# Nanobody substitutions against an Actinomycetota hemoglobin

The target was hemoglobin from Actinomycetota.

Target sequence: MSDPTIYEFIGGGDTLRGLAEAHYRRCTTDPVLRQVFGTEPRPEHAVHLADWLGEVFGGPATYTEKHGGHEALLLHHAGKHITEDQRAAFVRAFAEAADEVGVPGDEHLRARLTSYLEWGTAIAKDVSQATPADISSTDPVPKWGWDEKDSPA

Starting nanobody, numbered sequentially along the chain: QVQLQESGGGLVQAGGSLRLSCAASRSLHELYKVNWYRQPPGMQRELVATILLNIFSRYADSVKGRFTISRDRARNTVYLQMNSLKPEDTGVYYCNARTARVGTPDDDQYWGQGTQVTVSS

All structures and binding effects described here were computed, not measured.

## Substitutions at Tyr32, Lys33, Ile55 and Ala100

The first candidate had leucine in place of Tyr32, tyrosine in place of Lys33, serine in place of Ile55 and valine in place of Ala100. Lys33 had formed a salt bridge with the target's Asp126, Ile55 had rested against target Leu74, and the other two had only grazed the helix around target Ala122.

Predicted binding went down, and the starting design remained the parent. The candidate could not be placed reliably. Losing a charge pair and a hydrophobic contact may have hurt, but the substitutions were not separable here.

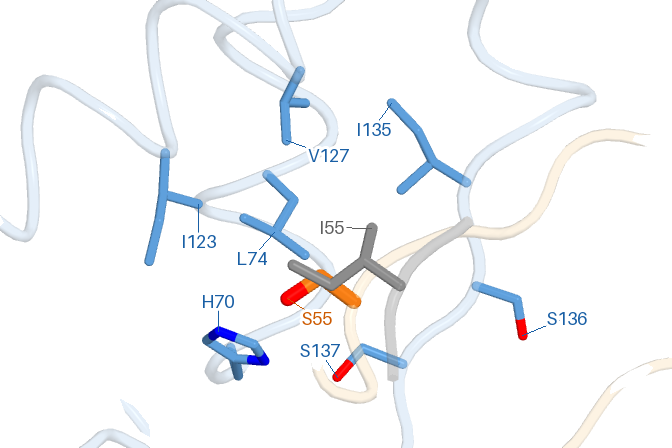
Serine in place of Ile55 near target Leu74 and Ile135, with the old side chain gray, the new one orange and target residues blue. The close-ups each come from a single predicted structure, whose polar contacts are dashed; only those that persist from model to model count as bonds in the text.

## Leucine in place of Ile55

Next came leucine alone in place of Ile55, the CDR2 residue touching the target's Leu74. Versus the parent, it was predicted to bind worse and was dropped. No dependable complex emerged. Since the two residues are isomers, this spot probably cared about shape as well as hydrophobicity.

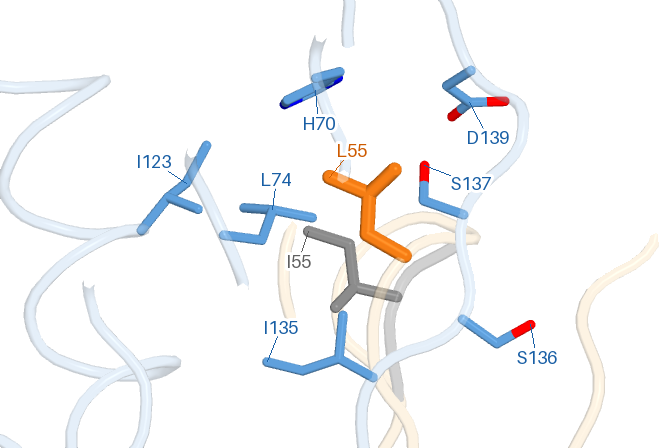
Leucine in place of Ile55, with target His70, Leu74 and Ile135.

## Leucine in place of Tyr32

In CDR1, leucine went in place of Tyr32, which had brushed the target's Trp119, Ala122 and Asp126. Computed affinity roughly matched that of the parent, which was retained. Leu32 settled against target Ile123 while the binder's Leu53 lost target Trp119, so one hydrophobic contact apparently paid for another.

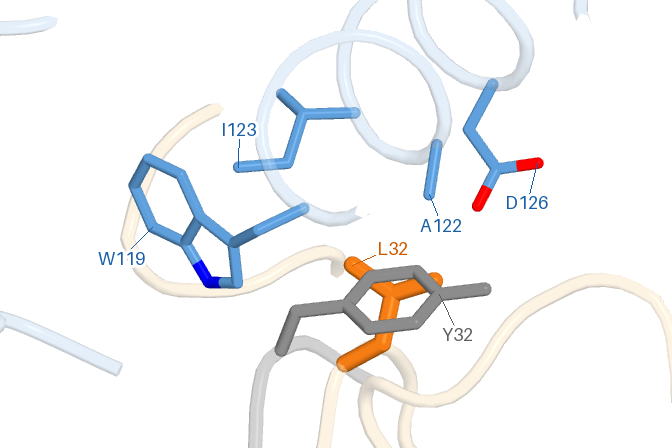
Leucine in place of Tyr32, beside target Trp119, Ala122, Ile123 and Asp126.

## Substitutions at Lys33, Phe56, Arg101 and Val102

This candidate put arginine in place of both Lys33 and Phe56, glutamine in place of Arg101 and tryptophan in place of Val102. Lys33 had paired with the target's Asp126, Phe56 had covered target Asp126 and Val127, and Val102 had touched target Ser115. Arg101 had no lasting partner.

Binding fell in the prediction, so the parent stayed. With the binding mode unresolved, no single substitution could be blamed.

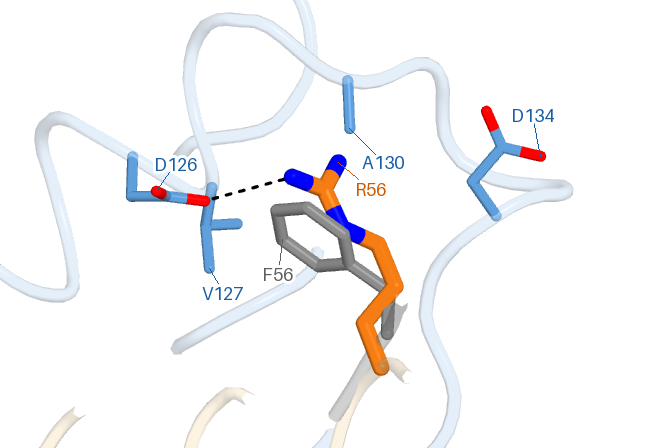
Arginine in place of Phe56, with target Asp126, Val127, Ala130 and Asp134.

## Tryptophan in place of Leu52

The binder's Leu52, in CDR2, had lain against the target's Asp126. With tryptophan in its place, the candidate was expected to bind less well than the parent and was set aside. Its position on the target was uncertain, and the indole may have been too large to fit beside the helix.

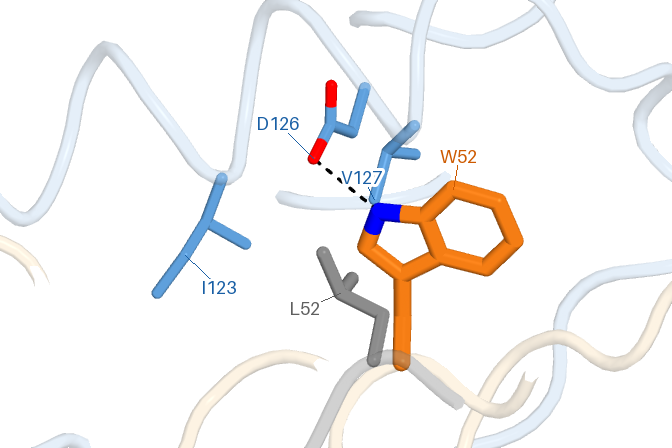
Tryptophan in place of Leu52, near target Ile123, Asp126 and Val127.

## Methionine in place of Arg58

Methionine was tried in place of CDR2's Arg58, which had leaned on the target's Gln129 and hydrogen-bonded to its backbone. Modelled affinity was about level with the parent's, and the arginine stayed. Met58 made no persistent contact, suggesting that the Gln129 interaction was worth little in this parent.

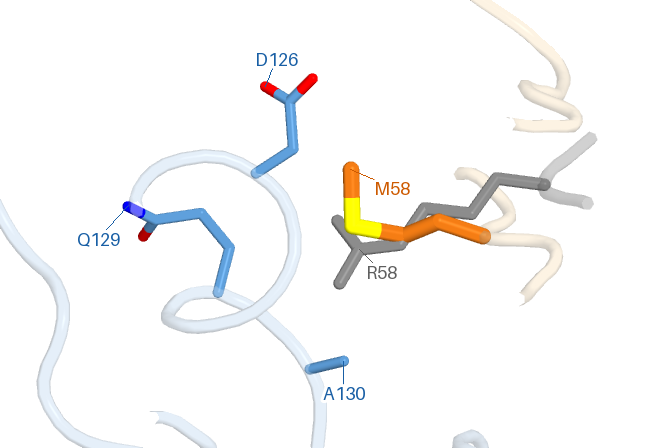
Methionine in place of Arg58, with target Asp126, Gln129 and Ala130.

## Aspartate in place of Leu52

Aspartate in place of Leu52 introduced a short acidic side chain where leucine had touched the target's Asp126. Predicted binding dropped, leaving the parent unchanged. No reliable arrangement was found, though repulsion between neighboring carboxylates and the loss of nonpolar surface were plausible causes.

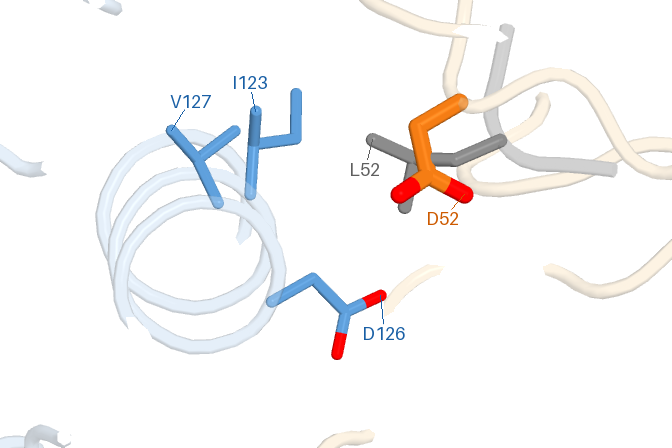
Aspartate in place of Leu52, near target Ile123, Asp126 and Val127.

## Valine in place of Tyr32

Valine went in place of Tyr32, with its glancing contacts to the target's Trp119, Ala122 and Asp126. Against the parent, it was predicted to bind about equally well and was not adopted.

Val32 met target Trp119 and Ile123, and the binder's Lys33 lay closer against target Asp126, but binder Leu53 again lost Trp119. As with leucine, the contacts seemed merely to have been redistributed.

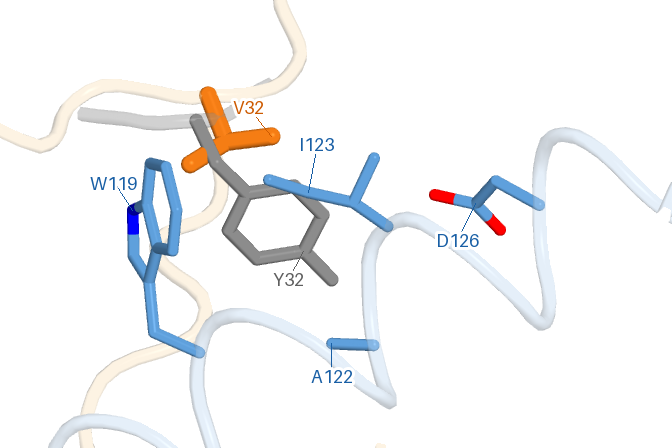
Valine in place of Tyr32, beside target Trp119, Ala122, Ile123 and Asp126.

## Tyrosine in place of Leu52

Another candidate had tyrosine in place of Leu52, next to the target's Asp126. Computed affinity decreased relative to the parent, which was kept. The complex was again poorly defined. With both aromatics and aspartate disfavored, the position seemed to need a nonpolar side chain of moderate size.

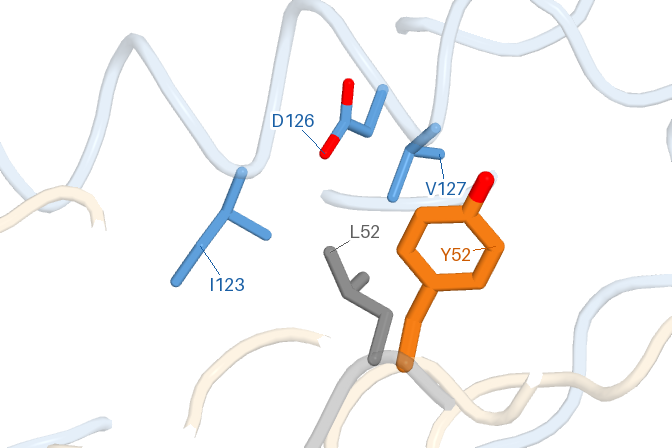
Tyrosine in place of Leu52, near target Ile123, Asp126 and Val127.

## Methionine in place of Phe56

In CDR2, methionine went in place of Phe56, whose ring had rested on the target's Asp126 and Val127. Predicted binding rose sharply, and this candidate became the parent.

Met56 kept both contacts and reached target Ala130 and Asp134. The binder's Ser57 gained a backbone-to-backbone hydrogen bond with Asp134, and its Arg58 also settled against that residue. Binder Tyr32 hydrogen-bonded to the backbone of target Ala122, although binder Leu53 lost target Trp119. The slimmer, flexible side chain probably let CDR2 lie more closely along the target's loop.

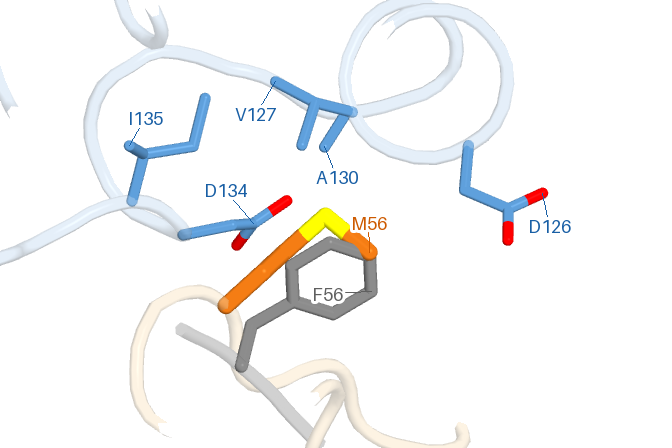
Methionine in place of Phe56, with target Asp126, Val127, Ala130, Asp134 and Ile135.

## Phenylalanine in place of Leu53

Phenylalanine was tried in place of Leu53, the CDR2 residue against the target's Ile123. Versus the new parent, it was expected to bind about as well, and leucine stayed. Phe53 still touched Ile123, but the binder's Tyr32 no longer did. The ring seemed to be accommodated without any net benefit.

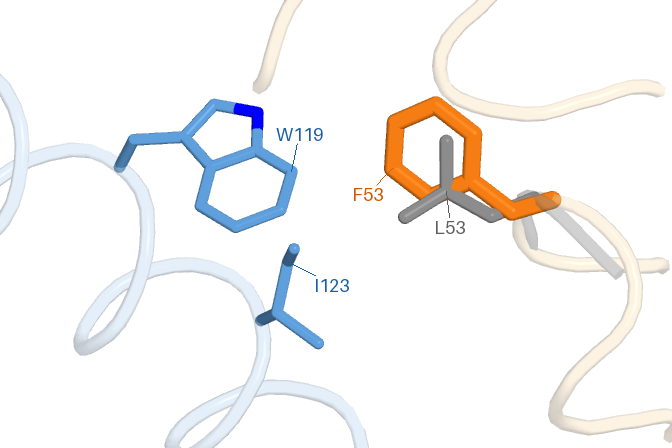
Phenylalanine in place of Leu53, beside target Trp119 and Ile123.

## Substitutions at Tyr32, Lys33, Met56 and Arg58

This candidate had lysine in place of both Tyr32 and Arg58, valine in place of Lys33 and asparagine in place of Met56. Tyr32 had engaged the target's Ala122, Ile123 and Asp126, which Lys33 only skimmed. Met56 had spanned target Asp126, Val127, Ala130 and Asp134, and Arg58 had formed a salt bridge with Asp134.

Modelled affinity fell far below the parent's, and the candidate was discarded. It could not be positioned with confidence. A short polar residue at 56 may have undone the close CDR2 fit, but the other substitutions could also have contributed.

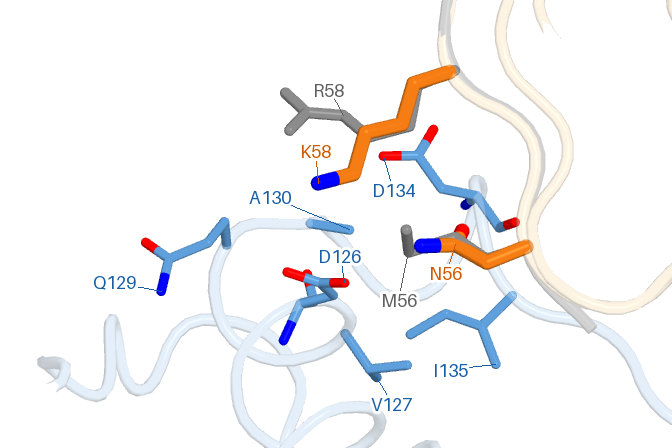
Asparagine in place of Met56 and lysine in place of Arg58, overlaid on the parent's pose near target Val127, Gln129 and Asp134.

## Substitutions at Tyr32, Leu53, Arg58 and Arg101

Here asparagine went in place of Tyr32, tyrosine in place of Leu53, lysine in place of Arg58 and glutamate in place of Arg101. Tyr32 had hydrogen-bonded to the target's Ala122 and Asp126 and shared target Ile123 with Leu53. Arg58 had paired with target Asp134, while Arg101 was unengaged.

Predicted binding declined, so the parent stood. Tyr53 hydrogen-bonded to target Trp119 and touched Ile123 and Ala153. However, Asn32 and Glu101 had no steady partners, and Lys58 kept the backbone bond to target Gln129 without the Asp134 salt bridge. The losses at 32 and 58 perhaps outweighed the new contacts.

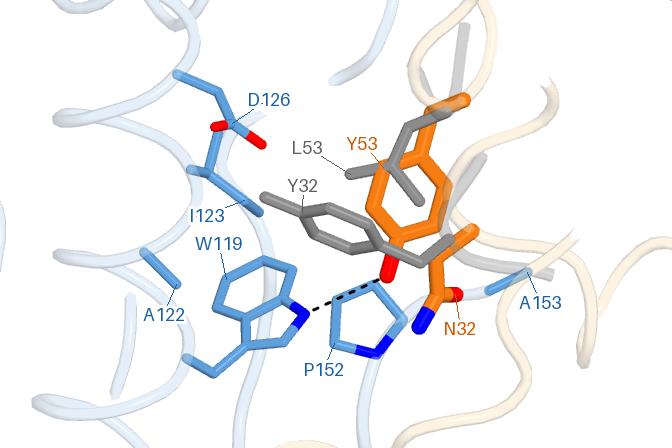
Tyrosine in place of Leu53 and asparagine in place of Tyr32, with target Trp119, Ile123, Asp126 and Ala153.

## Substitutions at Leu53, Arg58, Arg101 and Thr104

The next candidate had glycine in place of Leu53, isoleucine in place of Arg58, phenylalanine in place of Arg101 and arginine in place of Thr104. Leu53 had touched the target's Ile123, and Arg58 had held target Gln129, Ala130 and Asp134. Neither CDR3 residue had a stable contact.

Compared with the parent, it was predicted to bind much worse and was dropped. Phe101 reached target Ala122 and Arg104 paired with target Glu118, while the binder's Asn54 and Ile55 picked up target Asp139 and His70, respectively. But Gly53 made no contact, and Ile58 only grazed target Ala130. The binder also lost its Ser57 backbone bond to target Asp134 and its Arg73 salt bridge to target Asp139. Gains elsewhere apparently could not replace that hold on the loop.

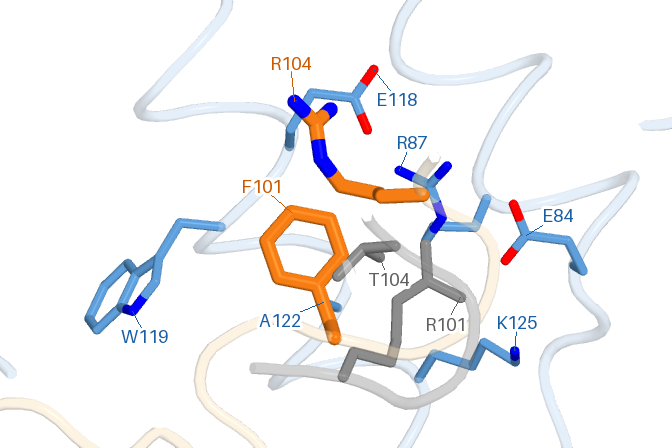
Phenylalanine in place of Arg101 and arginine in place of Thr104, with target Glu118, Trp119 and Ala122.

## Substitutions at Ile55, Met56, Arg58 and Arg101

Aspartate went in place of Ile55, arginine in place of Met56, lysine in place of Arg58 and phenylalanine in place of the unengaged Arg101. Ile55 had touched the target's Leu74 and Ser137 and made a backbone bond with Ser136. Met56 had covered target Val127 and its neighbors, and Arg58 had paired with target Asp134.

Computed affinity decreased greatly, and the parent was retained. No trustworthy complex was obtained. Charging two hydrophobic contact positions was a likely cause, though an unisolated one.

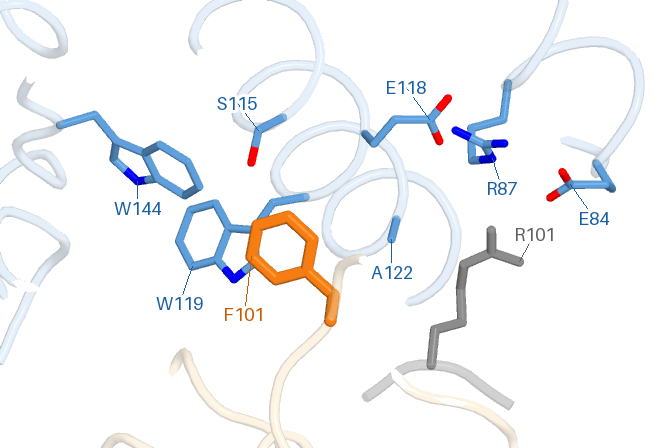
Phenylalanine in place of Arg101, overlaid on the parent's pose near target Glu118, Trp119 and Ala122.

## Substitutions at His29, Asn54, Thr99 and Ala100

This candidate carried lysine in place of His29, histidine in place of Asn54, and arginine in place of both Thr99 and Ala100. Only Asn54 had touched the target, lightly, at Ser136, Ser137 and Asp139.

Predicted binding went up, and all four substitutions passed into the new parent. Lys29 reached the target's C-terminal tail, hydrogen-bonding to the backbone of Lys149 and touching Pro152 and Ala153. Arg100 lay against target Trp119 and Ala122 and paired with Glu118, despite the like charge of target Arg87 nearby. His54 stayed marginal and Arg99 found no partner.

The binder's Leu52 gained target Ile123 and its Leu53 regained Trp119, while its Tyr32 lost its hydrogen bonds and its Ile123 contact. Lys29 and Arg100 looked the likeliest contributors, but neither was tested alone.

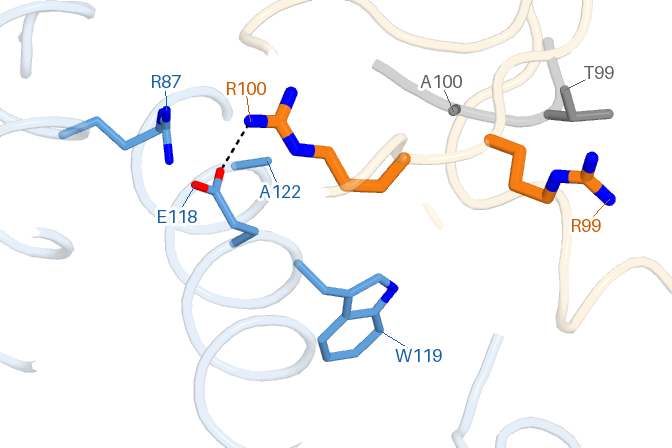
Arginine in place of Ala100 and of Thr99, with target Arg87, Glu118, Trp119 and Ala122.

## Arginine in place of Leu28

In CDR1, arginine went in place of Leu28, which had just brushed the target's Ala153. Versus the parent, it was predicted to bind far better, and it was kept.

Arg28 itself only grazed target Lys149, so its own contacts did not explain the gain. The neighboring Lys29 traded target Ala153 for closer contact with Lys149, plus a salt bridge and backbone hydrogen bond to Glu148. The binder's Leu52 and Leu53 gave up their recent gains. The benefit may have come indirectly, through reseating CDR1 against the tail.

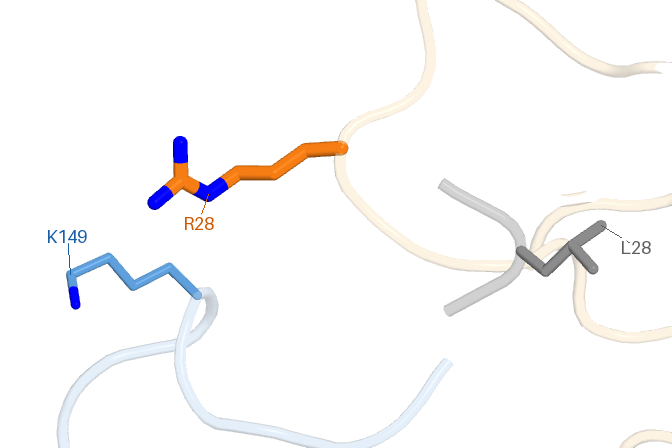
Arginine in place of Leu28 near target Lys149, with the previous binder overlaid on the new pose.

## The resulting design and what the target favored

That candidate was the best overall, with a confidently modelled interface and far stronger predicted binding than the start. It carried Arg28, Lys29, His54, Met56, Arg99 and Arg100.

Final sequence: QVQLQESGGGLVQAGGSLRLSCAASRSRKELYKVNWYRQPPGMQRELVATILLHIMSRYADSVKGRFTISRDRARNTVYLQMNSLKPEDTGVYYCNARRRRVGTPDDDQYWGQGTQVTVSS

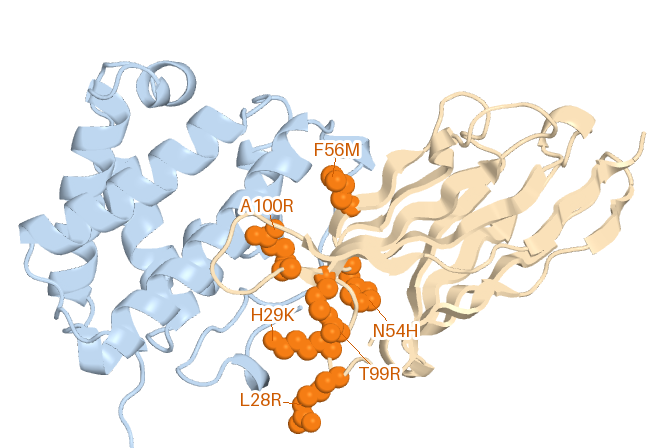
The whole final complex, with the target pale blue, the binder pale orange and side chains differing from the start as orange spheres.

The predictions favored an interface built around CDR2. They preferred flexible, nonpolar methionine at binder position 56, across target Asp126, Val127, Asp134 and Ile135, and isoleucine at 55, against target Leu74. The backbones of binder residues 55 and 57 bonded to target Ser136 and Asp134. Leucine suited position 52, while target Ile123 accepted leucine or phenylalanine at 53 and, in the starting design, tyrosine, leucine or valine at 32.

Around this core, the models favored basic binder residues facing the target's acids: Lys33 with Asp126, Arg58 with Asp134, framework Arg73 with Asp139 and Lys29 with Glu148, apparently helped by binder Arg28. CDR3's role was less settled, since Val102 ended against target Glu148 and Arg100 was not among the final contacts.

The predictions argued against aromatics or aspartate at binder position 52, and against even leucine at 55. Polar or charged residues at 55 and 56, glycine at 53, and replacing Lys33, or Arg58 once it had engaged target Asp134, also looked unfavorable, though that evidence came only from combined substitutions.